The target is a DUF2017 family protein from Verrucomicrobiaceae.

Target sequence: MRLTLLKEQELWQLSDMEEVHVELLRQAADDASMTDCPEGRQRLFPSPVPQDQRLREGEFLEDWNEYVTGELDTQFAEDVGTLLADLDGVEIHHTADEEPIDPRYLVKVPLDHAGAWFSSLNQARLMLDLKYALHPDGEHLQLQLDAGLDEGETLHERLAAYMRYEFFALIQEWLVRQVMAADQE

Starting minibinder sequence: MSIRDDERKTILIALLKALYVVFGSDNNDDIVEKLIKVLAEYDDDEIDDEVFDEILAIVARFFIKELQ

Structure prediction before any mutation:
């Protein structure tokens, strides 16, 4: 899989994708859509009020939470919708007559959608970490395996979630390096 | 660029070891063991995006196959 900036076309693309890459990207939308989880909401929408407060905090916090949370929920849903709409444009990429055993896939994305992809992948990673108690370093995963805390289907689900978490992180790194950090003039 | 650039080797070795635990397949033991040995020879900053993507795709194929 490769991410390429197509600056003159005002696009970027993911190319040489296998079916597994396309499936993982589609799963990002499902992973990000857990916005009704209260713990997840606190991680996405931190309170603006400092710990030590001696002012009229109750009414302000309710107004802030209601207004800001509503606007952020709308923006997150729009970002996920943008990712899904872009993924509907996934195409089979054939080089002529060099028929690969496995098909390869391509998606072209408008340059101004990079933020929506980054935000959706970030939401997916936060929700996966919350839901599965992931620790993004390999030592935590190894400690859980050694302790025998995970067995059967629970271990399978957490490991699949950890793998998705790392894959989304890789795409975000590419977006920052290849698209967002590129000075456009 | 990423905060994870120094951790790529550790992440990949942990995923491959976990693959042994979850799937325990005789057909996979040889490939996974070879990948772990190859990765042990890399410094953390020598694992480029192509190697990282390729090993993640190998791991993902096992999980997606098993979910079907």

Every structure and binding outcome described here is a computer prediction rather than a measurement.

What happens when the binder takes M1→L at its N-terminus and D49→E in helix 3? The design comes out behind the start in the prediction. Both edits are conservative, one keeping a hydrophobic side chain and the other a negative charge. Neither design can be placed reliably on the target, so contacts offer no explanation, and the start remains the running best.

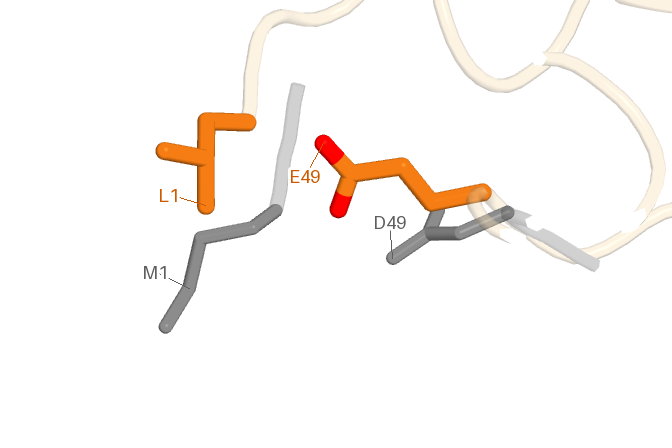
Binder edits D49→E and M1→L, with the old binder overlaid on the new pose, old side chains in gray and new in orange; target residues, otherwise blue, are too distant to appear. Each close-up shows one of several predicted models, with close polar atoms joined by dashes; the text goes by what most predictions agree on, which may be fewer bonds.

How does helix 3 respond to A60→R and F63→Y? This pair is predicted to destabilize the complex. A small methyl group gives way to a long, positive side chain, and an aromatic ring gains a hydroxyl. Both sites become more polar, but what they face remains uncertain, and the edits are dropped.

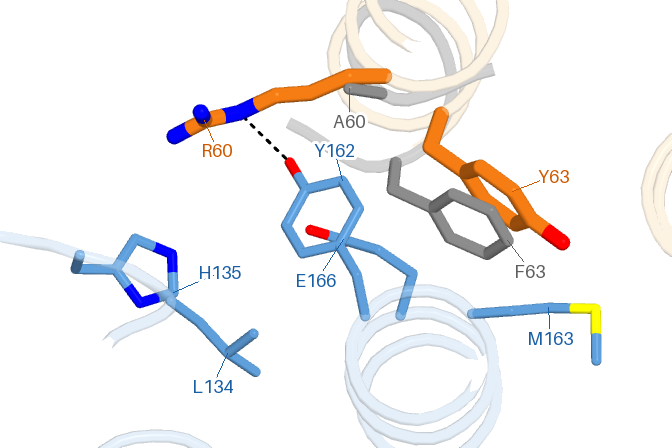
Binder edits F63→Y and A60→R near target L134, H135, Y162, M163 and E166, with the old binder overlaid on the new pose.

What about R8→I in helix 1 with F63→V in helix 3? The prediction puts this design behind the start. The binder trades a positive charge and an aromatic ring for two beta-branched side chains, which generally suit helices less well. That may contribute, though there is no dependable binding arrangement to check it against.

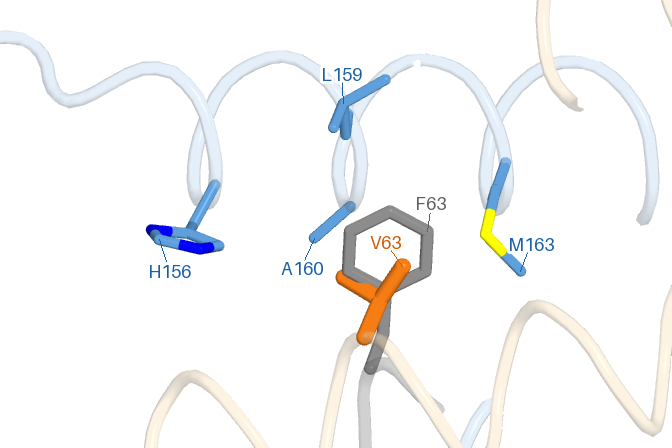
Binder edit F63→V with target H156, L159, A160 and M163.

Where do A18→Q in helix 1 and I64→P in helix 3 leave the design? It falls behind in the prediction. Glutamine adds length and polarity, while proline lacks the backbone amide hydrogen that a helix uses for bonding. A disturbed end of helix 3 is plausible, but the binder's position is unresolved and neither edit is tested alone.

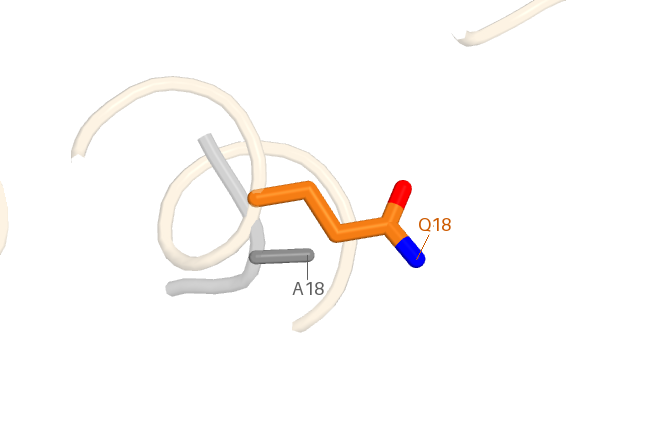
Binder edit A18→Q, with the old binder overlaid on the new pose and no target residue near enough to draw.

What follows from A14→N in helix 1 and R61→V in helix 3? The complex is predicted to be less stable than with the starting binder. Both new residues are poorer helix formers than those they replace, and a positive charge is lost. The interface is too uncertain to say more.

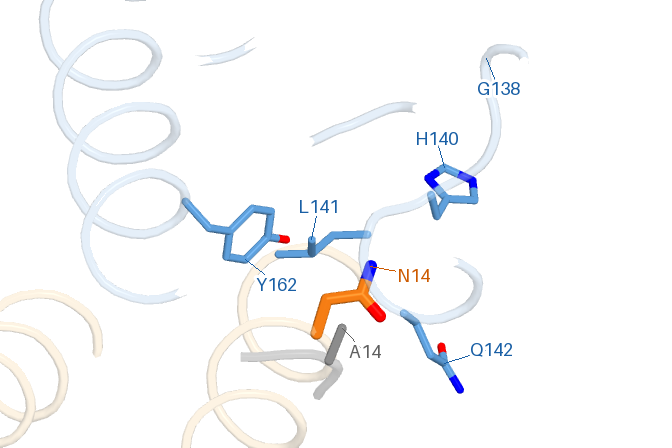
Binder edit A14→N with target G138, H140, L141, Q142 and Y162.

How does the binder fare with R4→T in its opening loop, plus D53→E and A60→Y in helix 3? It comes out behind in the prediction. These edits remove a charge, lengthen an acid and add a large ring. No trustworthy placement emerges, so the loss cannot be traced to any contact.

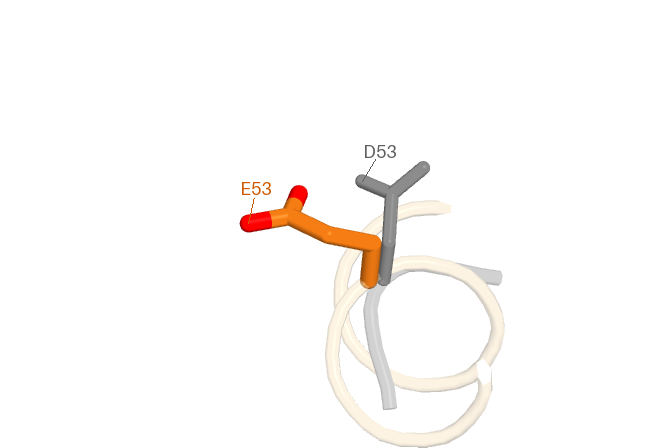
Binder edit D53→E, with the old binder overlaid on the new pose and no target residue in range.

What do L15→K in helix 1 and A57→N in helix 3 do? Together they are predicted to destabilize the complex. Each replaces a nonpolar side chain with one that prefers water, which would be costly if the site were buried. With the binding geometry unsettled, that is only a possibility.

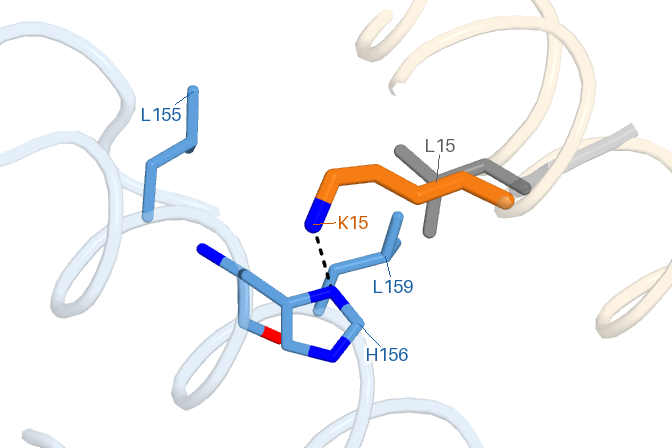
Binder edit L15→K near target L155, H156 and L159, with the old binder overlaid on the new pose.

What if R4→T is paired with F63→L? The start stays ahead in the prediction and is still the running best. Leucine keeps position 63 hydrophobic but gives up the flat ring, while threonine shortens and neutralizes the loop side chain. There are no reliable contacts to account for the result.

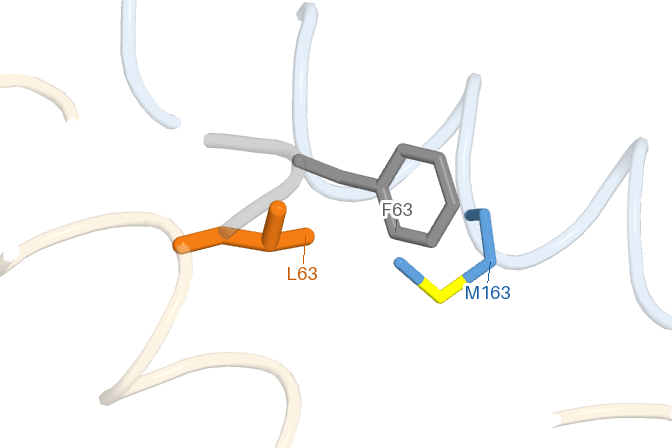
Binder edit F63→L near target M163, with the old binder overlaid on the new pose.

How do K17→E in helix 1 and D53→E in helix 3 compare with the start? They come out ahead in the prediction, and both enter the running best. The binder now has a well-defined position. Its E53 rests against target M1, H21, L170 and W174 and forms a hydrogen bond with H21, whereas its E17 makes no lasting contact with the target.

Glutamate is one methylene longer than aspartate, which may let it lie along the hydrophobic residues while reaching the histidine. Yet D53→E was also part of an earlier losing round, so it cannot take sole credit, and the charge reversal at position 17 may matter indirectly.

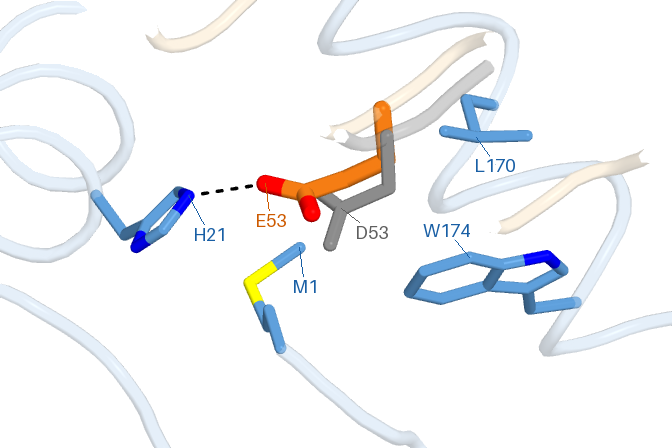
Binder edit D53→E with target M1, H21, L170 and W174.

What comes of adding A18→G in helix 1 and S25→R in helix 2? The pair is predicted to stabilize the complex greatly, and both are carried forward. Binder A18 sat against target L159, while G18 only grazes target L143, L145 and L159. Elsewhere, binder E7 gains contact with target H140.

Removing the methyl group may allow helix 1 to settle differently against these leucines. Position 25 has no consistent target contact as either serine or arginine, however, and the contacts do not fully explain so large a gain.

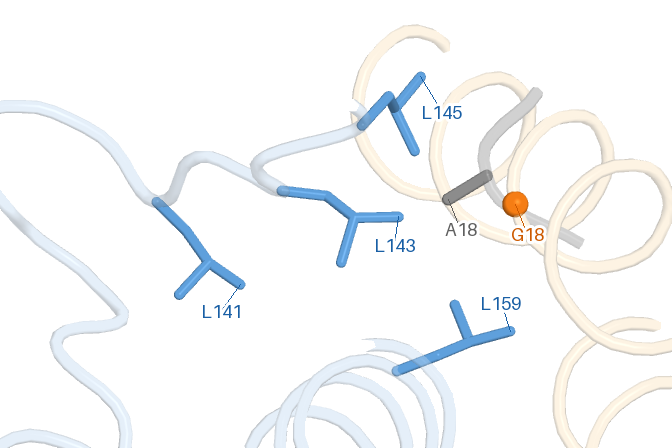
Binder edit A18→G with target L141, L143, L145 and L159.

What is the effect of A60→Y and L67→M, both in helix 3? The design lands far behind the running best in the prediction and is set aside. Before the edits, binder A60 nestles against target L24 and M163, and binder L67 has no regular partner. Afterward, the whole binder loses its defined placement. Tyrosine might be hard to accommodate in this particular sequence, but its effect cannot be separated from the methionine's.

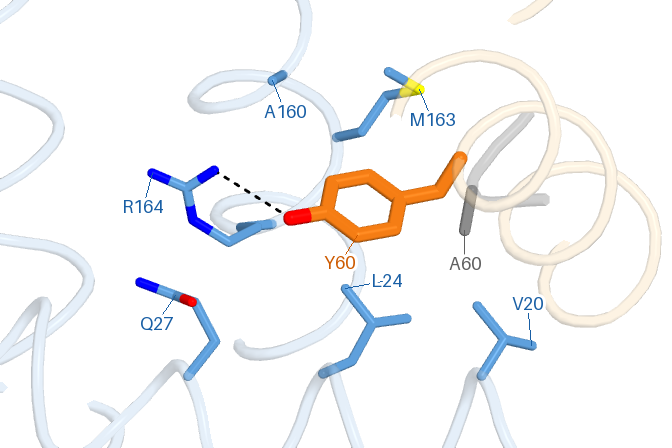
Binder edit A60→Y with target V20, L24, Q27, A160, M163 and R164.

What if A60→Y comes with A14→K in helix 1 and A57→V in helix 3? This combination comes out ahead in the prediction and becomes the running best. Binder Y60 keeps alanine's contacts with target L24 and M163 and extends to V20, A160 and R164. One turn away, where alanine only brushed target V20 and H21, valine presses against target H21 and F167. Binder A14 had faint contact with target L143 and Y162, whereas K14 lies along target H140 and Y162 and hydrogen-bonds to the backbone of L141.

The surroundings adjust too. Binder L56 gains target M163, while target H156 gains contact with binder L67 and a hydrogen bond with the backbone of binder F63. Binder V22, F52 and F63 lose contact with target L159, L170 and A160, respectively. The larger side chains probably fill space that the alanines left open, and since A60→Y lost in other combinations, its value seems to depend on its company.

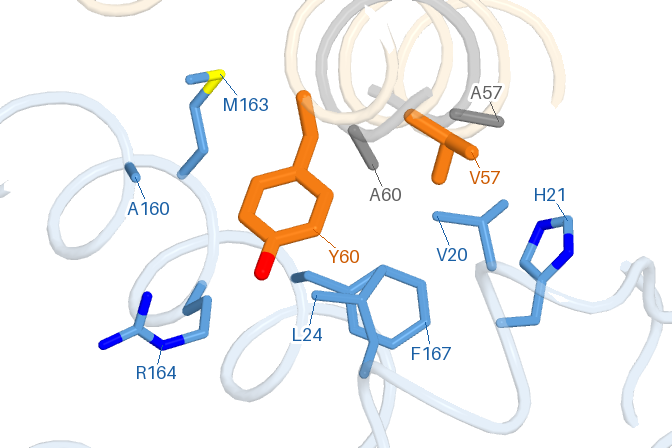
Binder edits A60→Y and A57→V with target V20, H21, L24, A160, M163, R164 and F167.

How do R4→T, D5→E and L67→M, near the two ends of the binder, play out? They are predicted to destabilize the complex and are not kept. Positions 4 and 5 have no persistent target contact before or after, and M67 meets target H156 as leucine did. Binder I11 and F52 gain contact with target L141 and E166, respectively. However, binder K14 loses its hydrogen bond to target L141 and its contact with Y162, and binder F63 loses its backbone bond to target H156. These indirect losses may outweigh the gains.

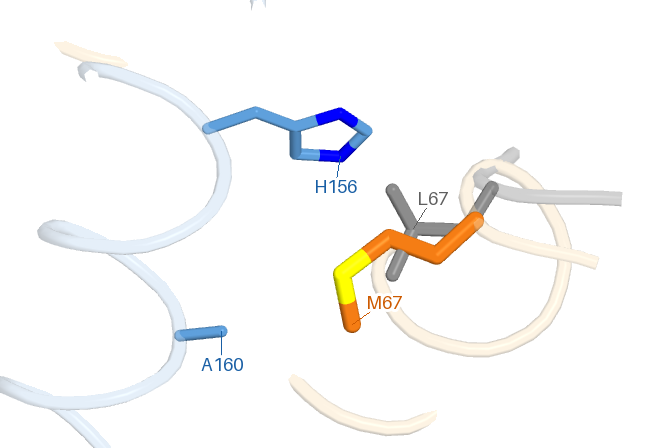
Binder edit L67→M with target H156 and A160.

What happens with L56→N and L67→K in helix 3? The prediction places the design far behind, leaving the running best unchanged. Binder L56 had been seated against target M163, E166 and F167, and binder L67 against target H156; the edited binder has no clear position at all. A short polar amide is a poor substitute for leucine beside methionine and phenylalanine, making N56 a likely cause, though the new charge at 67 could contribute.

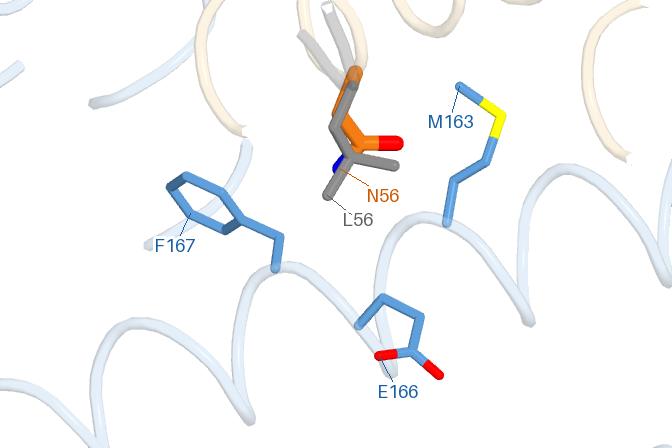
Binder edit L56→N with target M163, E166 and F167.

Where do M1→I in the opening loop and V59→D in helix 3 take the binder? They are predicted to destabilize the complex severely, and both are discarded. Binder M1 only skimmed target E173, while I1 reaches target V176, and binder V57 picks up target V20. But D59 keeps just a trace of valine's contact with target M163, and the bond from binder F63's backbone to target H156 disappears. A carboxylate beside a hydrophobic methionine is the more plausible liability, although this round does not isolate it.

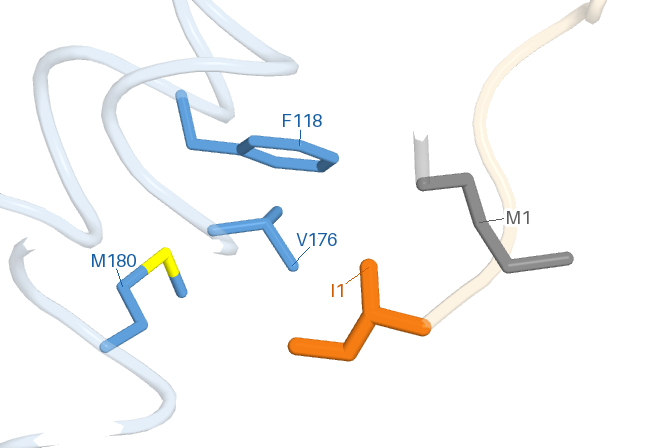
Binder edit M1→I near target F118, V176 and M180, with the old binder overlaid on the new pose.

What results from R4→T in the loop, V22→I in helix 1 and F63→L in helix 3? The design comes out about level in the prediction, so the running best stands. Binder I22 retains target L155 and H156 and adds L159. Binder L63 keeps target L159 and gains A160, but gives up phenylalanine's contacts with target H156 and M163, including the backbone hydrogen bond.

Binder T4, like arginine before it, stays off the target. Binder K14 moves its hydrogen bond from the backbone of target L141 to that of P136, binder E17 bonds to target H140, and binder R8 approaches the likewise positive target R177. Gains and losses appear to cancel.

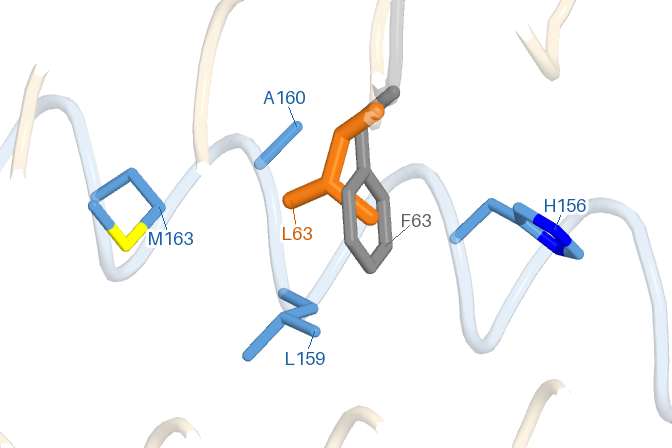
Binder edit F63→L with target H156, L159, A160 and M163.

What if two aromatic residues in helix 3 trade places, through Y60→F and F63→Y? The swap comes out far behind in the prediction and is rejected. Binder F60 keeps most of tyrosine's neighbors but loses target A160. Binder Y63 hydrogen-bonds to the backbone of target H156 and exchanges target L159 for A160.

Although binder V22 gains target L159, binder L56 loses target M163 and F167, and binder K14 loses its bond to target L141. Moving a single hydroxyl may shift helix 3 enough to loosen its hydrophobic packing.

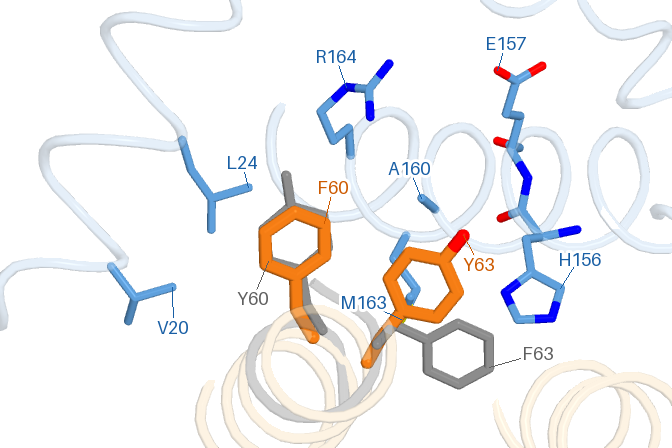
Binder edits Y60→F and F63→Y with target V20, L24, H156, E157, A160, M163 and R164.

How does the binder respond to E17→D in helix 1 with R61→Q and E66→L in helix 3? A large destabilization is predicted, and none of the edits is kept. Binder Q61 still touches target V20 but, being neutral, cannot preserve arginine's salt bridge with target E18. Position 17 moves from glancing contact with target L143 to glancing contact with H140, and position 66 only brushes target H156 either way. The hydrogen bonds from binder K14 to target L141 and from binder F63 to target H156 also vanish. The lost salt bridge is a reasonable suspect, but may not act alone.

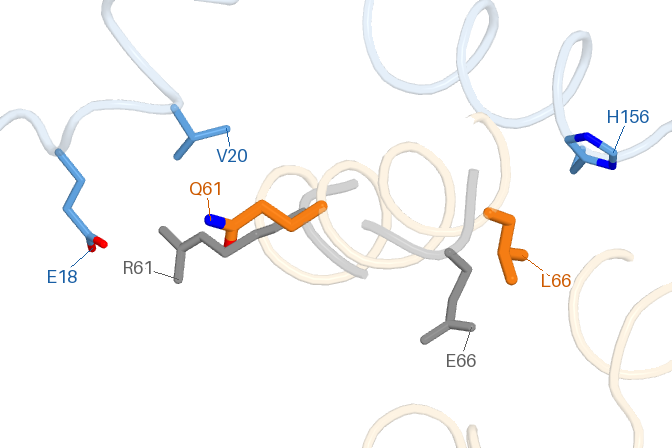
Binder edits R61→Q and E66→L with target E18, V20 and H156.

The best design overall carries A14→K, K17→E, A18→G, S25→R, D53→E, A57→V and A60→Y. It comes out far ahead of the start in the prediction, with a confidently modelled interface.

Final sequence: MSIRDDERKTILIKLLEGLYVVFGRDNNDDIVEKLIKVLAEYDDDEIDDEVFEEILVIVYRFFIKELQ

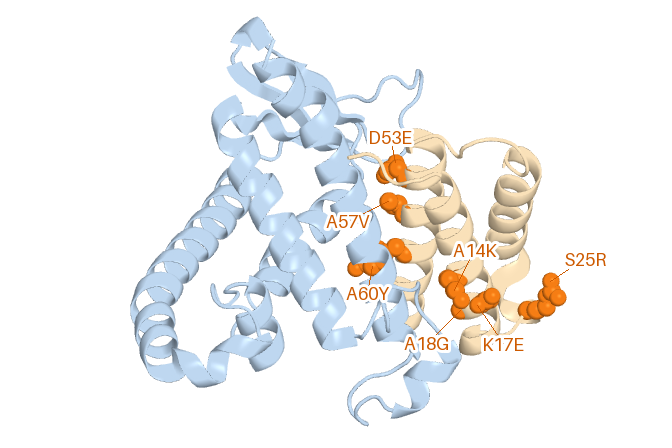
The whole final complex, with the target in pale blue, the binder in pale orange and side chains that differ from the start as orange spheres.

Against this target, the predictions favor a binder whose helix 3 covers the largely hydrophobic surface around target M163. That calls for aliphatic side chains at binder L56, V57 and V59, tyrosine at 60 alongside K14 and V57, and phenylalanine at 63, where leucine is tolerated in one combination. Polar contacts border the patch: binder E53 hydrogen-bonds to target H21, and binder R61, D49 and R8 form salt bridges with target E18, R177 and E173, respectively.

On helix 1, the favored design has a long lysine at 14 reaching the backbone of target L141, hydrophobic I11 and L15 against target Y162, and V21, V22 and F23 around target L155 and H156. Glycine at 18 is favored together with arginine at 25. The predictions argue against polar or charged replacements at 56 and 59, exchanging the aromatics at 60 and 63, and removing the positive charge at 61, though each of these lessons comes from edits made in combination.